User: The target is a thioesterase domain-containing protein from Dothideomycetes.

Target sequence: MVRWLDLKSEPNSRAGLFLIDMKDTNYPFFDGNLRGHLKLISVDIDSNDPTLAKSVFELTCDKSLCNATGNLHGGAVALAFDMCTSVTVAPVAKDDFWDTGHVSRTLNCTYIRPAPEGTVLLVESDIVHLGKSMGMIRGVMRRKDNGLVCYTCEHGKARVIRPKPSL

Starting nanobody, numbered sequentially: QVQLVESGGGLVRTGGSLRLSCAASGSISPGNTFKWYRQAPGLQREWIATIFWFGFVKYASSVEGRFTGSRENEETVYLYLNNLEPEDTAVYYCEVFVARTREFYWGQGTQVTVSS

Computed backbone of the complex, before any changes:
Amino acid sequence: MVRWLDLKSEPNSRAGLFLIDMKDTNYPFFDGNLRGHLKLISVDIDSNDPTLAKSVFELTCDKSLCNATGNLHGGAVALAFDMCTSVTVAPVAKDDFWDTGHVSRTLNCTYIRPAPEGTVLLVESDIVHLGKSMGMIRGVMRRKDNGLVCYTCEHGKARVIRPKPSL
Amino acid sequence: QVQLVESGGGLVRTGGSLRLSCAASGSISPGNTFKWYRQAPGLQREWIATIFWFGFVKYASSVEGRFTGSRENEETVYLYLNNLEPEDTAVYYCEVFVARTREFYWGQGTQVTVSS
Repeated sequence: MVRWLDLKSEPNSRAGLFLIDMKDTNYPFFDGNLRGHLKLISVDIDSNDPTLAKSVFELTCDKSLCNATGNLHGGAVALAFDMCTSVTVAPVAKDDFWDTGHVSRTLNCTYIRPAPEGTVLLVESDIVHLGKSMGMIRGVMRRKDNGLVCYTCEHGKARVIRPKPSL
Repeated sequence: QVQLVESGGGLVRTGGSLRLSCAASGSISPGNTFKWYRQAPGLQREWIATIFWFGFVKYASSVEGRFTGSRENEETVYLYLNNLEPEDTAVYYCEVFVARTREFYWGQGTQVTVSS
């Protein structure tokens, strides 16, 4: 049974209640394994600009996400950033504003420090800008235990604009 | 090729509850976002809720706290309508955005009527 959480509360006051169960035992696609290792920790909508938000996720570097050298796979880093920065749009979405589909145009990752198997990372995801058709979301992965930055990304997204009725 | 079928509407008294269902015909690929709308006679369609592919639900302020959206699977979503008022009387519509094809589909709607 999959249970979906409704994030109605102020993000910062209920960080432990913003758990999203991203696991789906019947989901056979590429990102399925990663879904089981991500946990939403907090969401903070900017007090001055309601189109801006920051999310924090927790990622455990399980063996199944690691490369042959025992570190988090560079592809898994990119996929985790893709997922975390994409979902960070949802809290600020509203009718006909980033509330349906959006697609990646760019995903630029920088690999600074390896994360060995068993490392717990915080995935910090910040909306830089959401415009009428294009958006930019920034990500940072740092070790939970010491705060050291392991990876960063910049994710350029395009909003899927609803076609207007022709007649 | 995707068709949506809403169901669960009906006549209910003020303060009552209903559960609306929206089911896509056939199997559709994952990654879909569902939206609920309603339209009262003579008024424009009103957005009610968006159920994102990962399960997050965003609500219109007019229904927040009374309505709850949920996703059963990739093909079926629900809208729980609680503490209904006569102003909630409308045809309720479901829309899906199919991520793979980047297409939007609408259902035929289900009537909700709230009596005094």

Reply: Every structure and outcome here comes from computational prediction, not from a laboratory measurement.

User: Is the T33L mutant likely to gain or lose affinity for the target?

Reply: It is predicted to lose affinity. The mutation replaces a small polar side chain in CDR1 with a larger hydrophobic one. Neither the starting design nor the mutant is placed reliably on the target, so contacts cannot explain the loss.

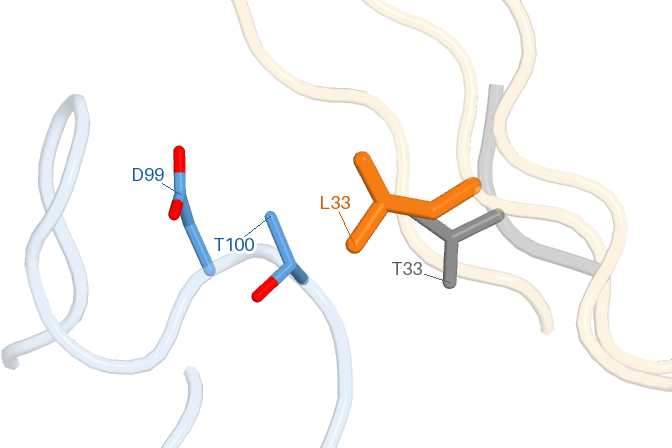
T33L near target D99 and T100, with the old side chain gray, the new one orange and target residues blue. Dashes in these pictures mark polar contacts in a single prediction; the text goes by what most predictions agree on, which may be fewer bonds.

User: Does F54I+F104Q enhance binding?

Reply: No, it reduces predicted binding. CDR2 trades an aromatic ring for a branched aliphatic group, and CDR3 trades one for a polar amide. Losing nonpolar surface may matter, but the binding mode is uncertain both before and after.

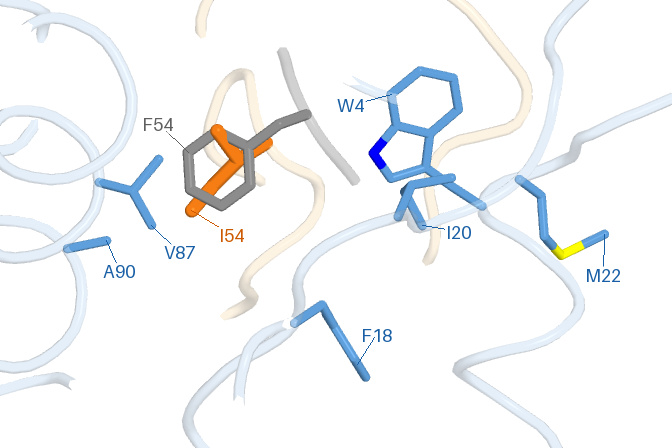
F54I with target W4, I20, V87 and A90.

User: Does Y59E make the nanobody a weaker binder?

Reply: No, predicted binding is about unchanged. Exchanging this CDR2 tyrosine for a negative charge leaves the placement just as unresolved, so it says little about the position. The starting design remains the parent.

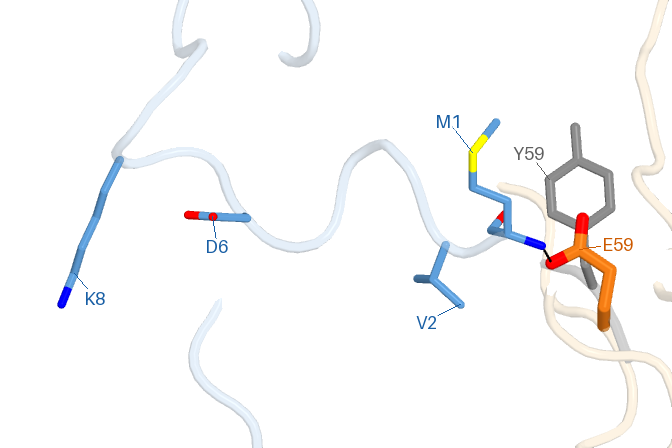
Y59E with target M1, V2, D6 and K8.

User: Is the V57I mutant predicted to be the better binder?

Reply: Yes, it is predicted better, and it becomes the parent. A credible complex now emerges. In CDR2, I57 rests against target loop residues F18 and I20, and its backbone hydrogen bonds to the backbone of F18. The extra carbon plausibly helps it fit this hydrophobic patch.

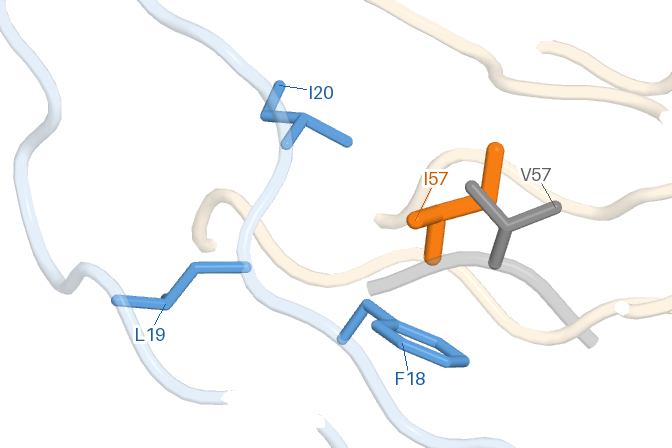
V57I with target F18, L19 and I20.

User: Where does W53F stand relative to the parent?

Reply: Behind it in predicted binding. The parent's W53, in CDR2, lies against target G101 and H102, where a loop meets a strand. With phenylalanine, the complex is no longer well defined. The smaller ring may cover that surface less well.

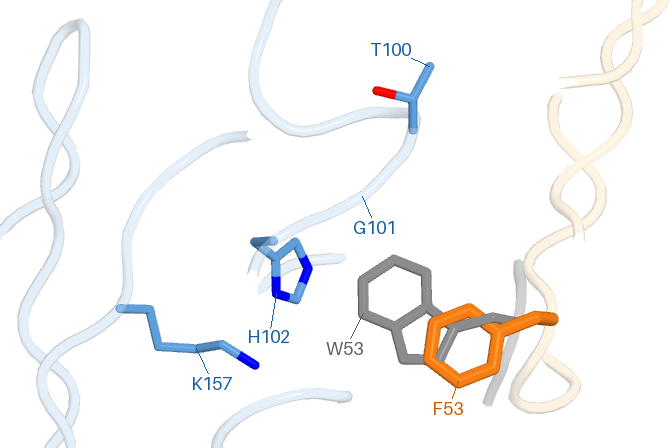
W53F with target T100, G101 and H102.

User: Does K35A+F54M+G55F+F104L weaken or strengthen the association?

Reply: It is predicted to weaken it greatly. In the parent, CDR1's K35 forms salt bridges with target D95 and D99. Binder F54 touches target S86, V87 and A90, binder G55 shares a backbone hydrogen bond with target I20, and binder F104 meets target T100, R162 and P163. The mutant has no dependable placement. Removing the charge, losing the rings or crowding the glycine site could each contribute.

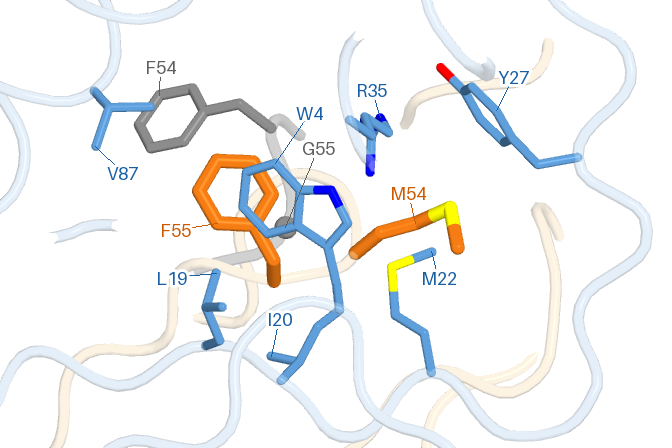
F54M and G55F laid onto the parent's pose, near target L19, I20 and V87.

User: Is W53Q+F56E+K58Y+E95Y likely to gain or lose affinity?

Reply: It is likely to lose a great deal, and no clear binding mode survives. Besides changing W53, it puts a charge where binder F56 sits among hydrophobic target residues W4, L17, F18, L19 and V87. It also replaces binder K58, which hydrogen bonds to the backbone of target P91 and A93, and binder E95, which pairs with target R162. Any of these could be costly.

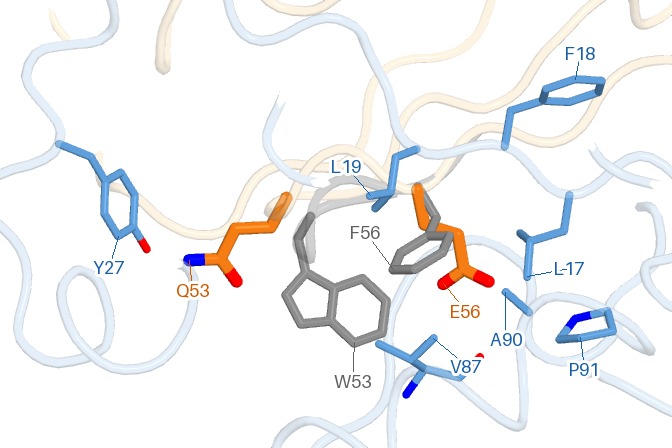
F56E and W53Q laid onto the parent's pose, near target L17, F18, L19 and V87.

User: Does F97R enhance binding?

Reply: No, predicted binding drops sharply. The parent's F97, in CDR3, leans on target T100 and V160, while the mutant cannot be positioned with confidence. This single mutation suggests that a long, positively charged side chain suits that uncharged spot poorly.

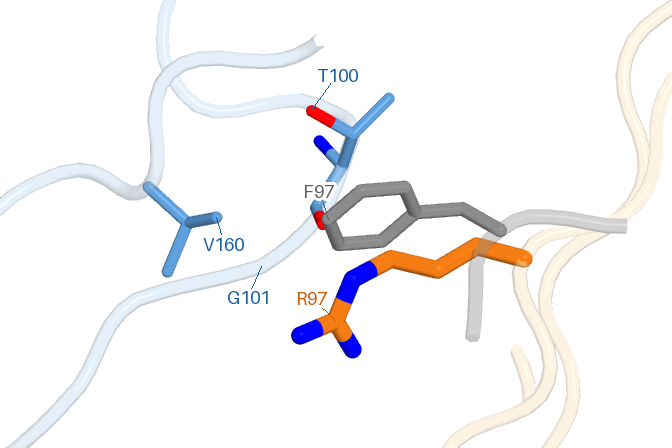
F97R with target T100, G101 and V160.

User: Does K35R+F52L make it a weaker binder?

Reply: Yes, much weaker in the prediction, with no settled pose. Arginine keeps the charge of binder K35, but its bulkier tip may fit poorly between target D95 and D99, with the like-charged target R162 nearby. Leucine removes the CDR2 ring that covers target A90, A93 and D99. The two effects cannot be separated.

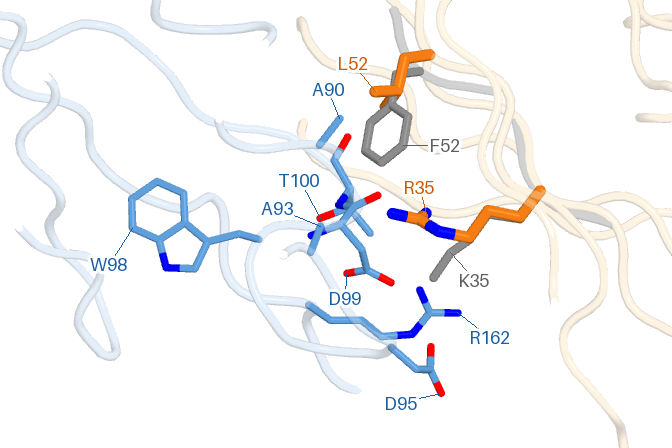
K35R and F52L laid onto the parent's pose, near target A90, D95, D99 and R162.

User: Is I51N+F54W+Y59W+R102P predicted to be the better binder?

Reply: No, it is predicted far worse, and its placement becomes uncertain. Binder I51, which touches target I20, turns polar. Binder F54, by target V87 and A90, and binder Y59, by target F18, both grow bulkier. Binder R102 only grazes target V160 and I161, though proline could reshape CDR3. No single cause stands out.

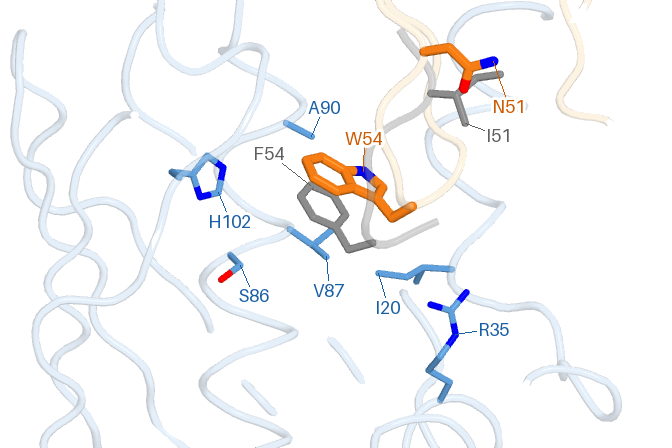
F54W and I51N with target I20, S86, V87 and A90.

User: Where does I28L+T33I+I57V+Y59F stand relative to the parent?

Reply: Far ahead in predicted binding, so it becomes the parent, with valine back at position 57. The nanobody shifts on the target. Binder positions 57 and 59 give up their contacts around target F18, and position 28 still has no lasting contact. Binder I33 stays against target T100 but loses threonine's hydrogen bond to that residue's backbone.

Elsewhere, framework W47 now meets target K94, and binder T50 touches and hydrogen bonds to target D99. Better seating on this loop may explain the gain, but no individual mutation can be credited.

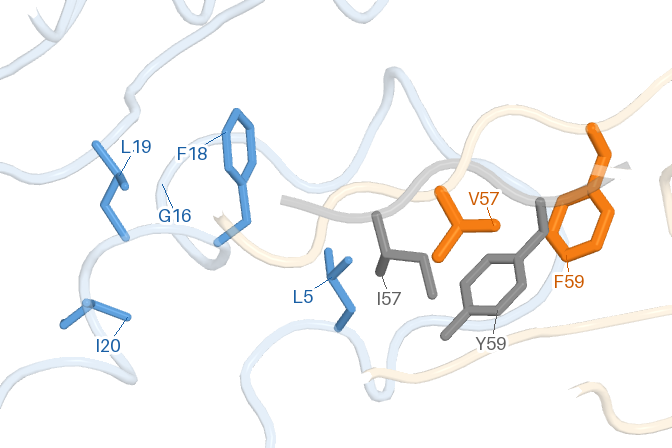
I57V and Y59F with target F18, L19 and I20.

User: Does P30Y+F52L+F54Q+F56W weaken or strengthen the association?

Reply: It is expected to weaken it greatly, leaving no trustworthy pose. The parent's P30, in CDR1, touches target Y27 and F29. Binder F52, F54 and F56 together cover target V87, A90, P91 and A93, and F54 also reaches target W4. Making these rings smaller, polar or larger all at once probably spoils their fit to the helical surface.

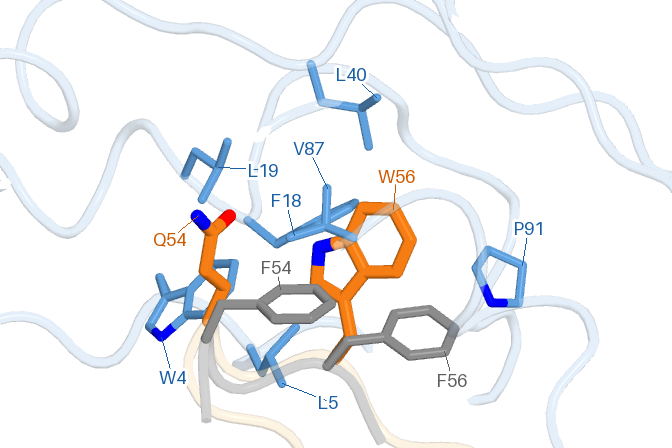
F56W and F54Q laid onto the parent's pose, near target W4, V87 and P91.

User: Is W53F+V57I likely to gain or lose affinity?

Reply: It is likely to lose heavily, and the pose becomes unreliable. Binder W53 now only brushes target V87 and H102, and binder V57 makes no consistent contact, so the contacts do not account for the size of the drop. W53F also hurts on its own in the earlier parent, while V57I's earlier benefit need not transfer to this shifted pose.

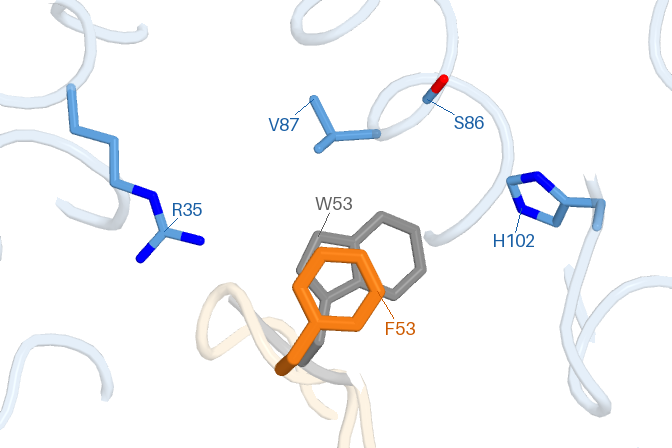
W53F laid onto the parent's pose, near target R35, V87 and H102.

User: Does P30R+R102G enhance binding?

Reply: No, it greatly reduces predicted binding, and no convincing complex forms. A long, charged side chain replaces binder P30 beside target Y27 and F29. Binder R102 has only a glancing contact with target V103, but glycine might loosen CDR3. Either could be responsible.

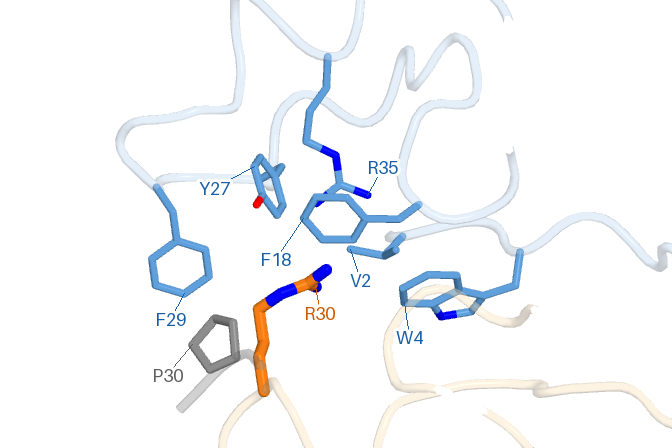
P30R with target Y27, F29 and R35.

User: Does P30V+W53H+F54M+V57M make it a weaker binder?

Reply: Yes, it is predicted to be far weaker, with its placement in doubt. The mutations alter binder P30 beside target Y27 and F29, shrink the lightly engaged W53 and lengthen the unengaged V57. They also remove the ring of binder F54 from target W4, V87 and A90, a plausible cost that is not isolated here.

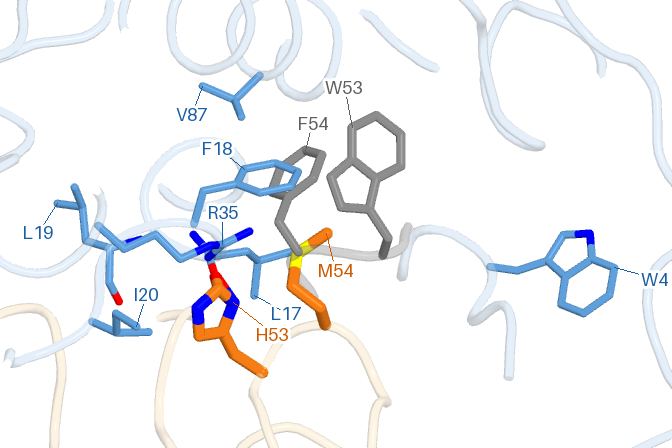
F54M and W53H with target W4, L19 and V87.

User: Is P30G+F97V predicted to be the better binder?

Reply: Yes, it is predicted far better and becomes the parent. Both side chains shrink. Binder G30 leaves target Y27 and only skims F29, while binder V97 keeps target T100 but releases G101 and V160. The pose shifts, bringing binder R102 against target V160 and taking binder F52 off target A93.

Less bulk may let the loops settle more comfortably, though neither mutation is tested alone. Unlike arginine, valine keeps position 97 nonpolar.

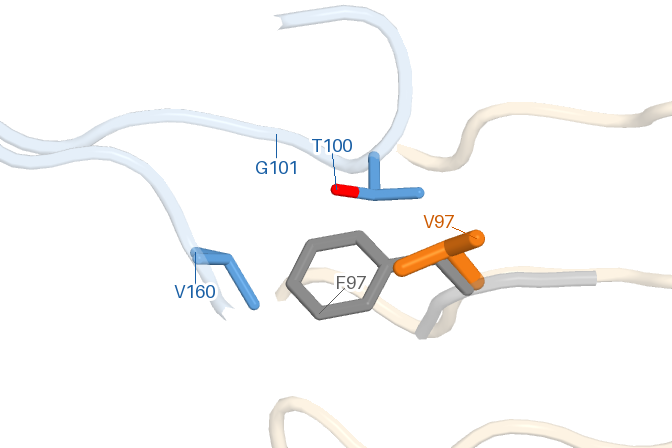
F97V with target T100, G101 and V160.

User: Where does T50S+F104L stand relative to the parent?

Reply: Far behind in predicted binding. Binder S50 keeps the hydrogen bond to target D99 but loses threonine's packing there. Binder L104 retains target R162 and P163, leaves T100, and picks up P165 and a backbone hydrogen bond with S166. The pose moves, and binder E74 reaches target F29. These new contacts apparently cannot make up for a looser fit around target D99 and T100.

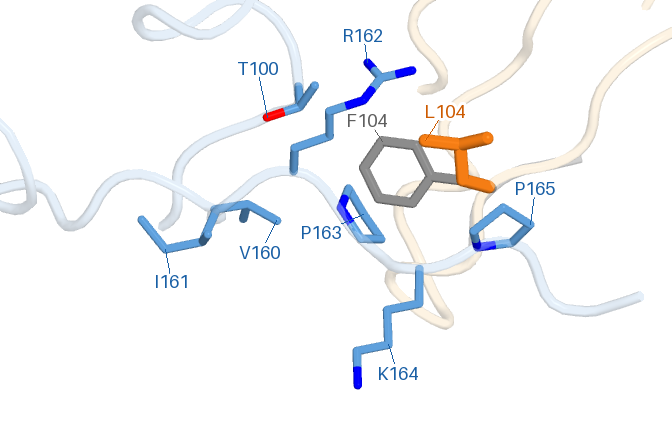
F104L with target T100, R162, P163 and P165.

User: Does K35D+F56K weaken or strengthen the association?

Reply: It is predicted to weaken it severely, and the pose is no longer credible. Aspartate puts a negative charge where binder K35 pairs with target D95 and D99. Lysine puts a positive one where binder F56 rests on nonpolar target L17, A90 and P91. Both look unfavorable, though their shares are unknown.

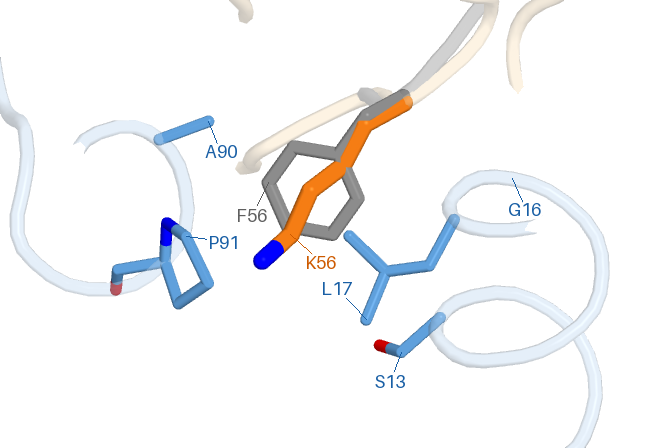
F56K laid onto the parent's pose, near target L17, A90 and P91.

User: Which design is best overall, and what does this target want from a binder?

Reply: The best carries I28L+P30G+T33I+Y59F+F97V. It is predicted to bind far better than the starting design, with a confidently modelled interface.

Final sequence: QVQLVESGGGLVRTGGSLRLSCAASGSLSGGNIFKWYRQAPGLQREWIATIFWFGFVKFASSVEGRFTGSRENEETVYLYLNNLEPEDTAVYYCEVVVARTREFYWGQGTQVTVSS

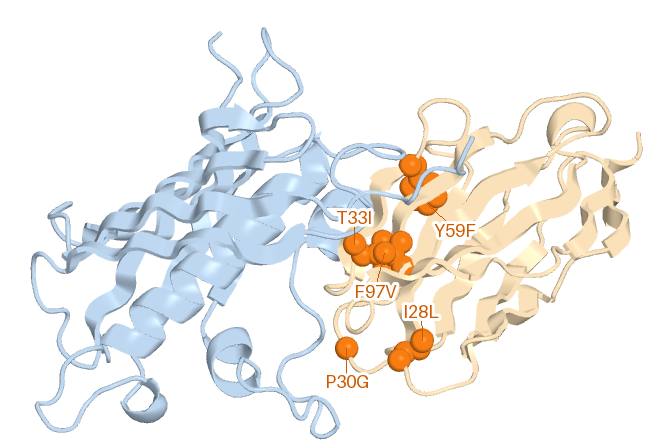
The final complex, with the target pale blue, the binder pale orange and side chains that differ from the start as orange spheres.

The predictions favor charges and hydrogen bonds matched to the target loop from K94 to T100. Binder K35 pairs with target D95 and D99, binder T50 hydrogen bonds to D99, and binder I33 packs on D99 and T100. Framework W47 covers target K94 and D95, while framework Y37 hydrogen bonds to target D95 and R162. Binder E95 also pairs with R162, and binder K58 bonds to the backbone of target P91 and A93.

They also favor phenylalanines at binder positions 52, 54 and 56, over the hydrophobic patch formed by target L17, L19, V87, A90 and P91, and at 104, against target T100, R162 and P163. The best design pairs glycine at binder position 30 with a compact, nonpolar valine at 97.

The predictions argue against arginine at binder position 97 and against phenylalanine in place of W53. Every mutant that replaces K35 or one of those four phenylalanines also fares worse, although each carries other mutations, so the case for any one of these residues is less certain.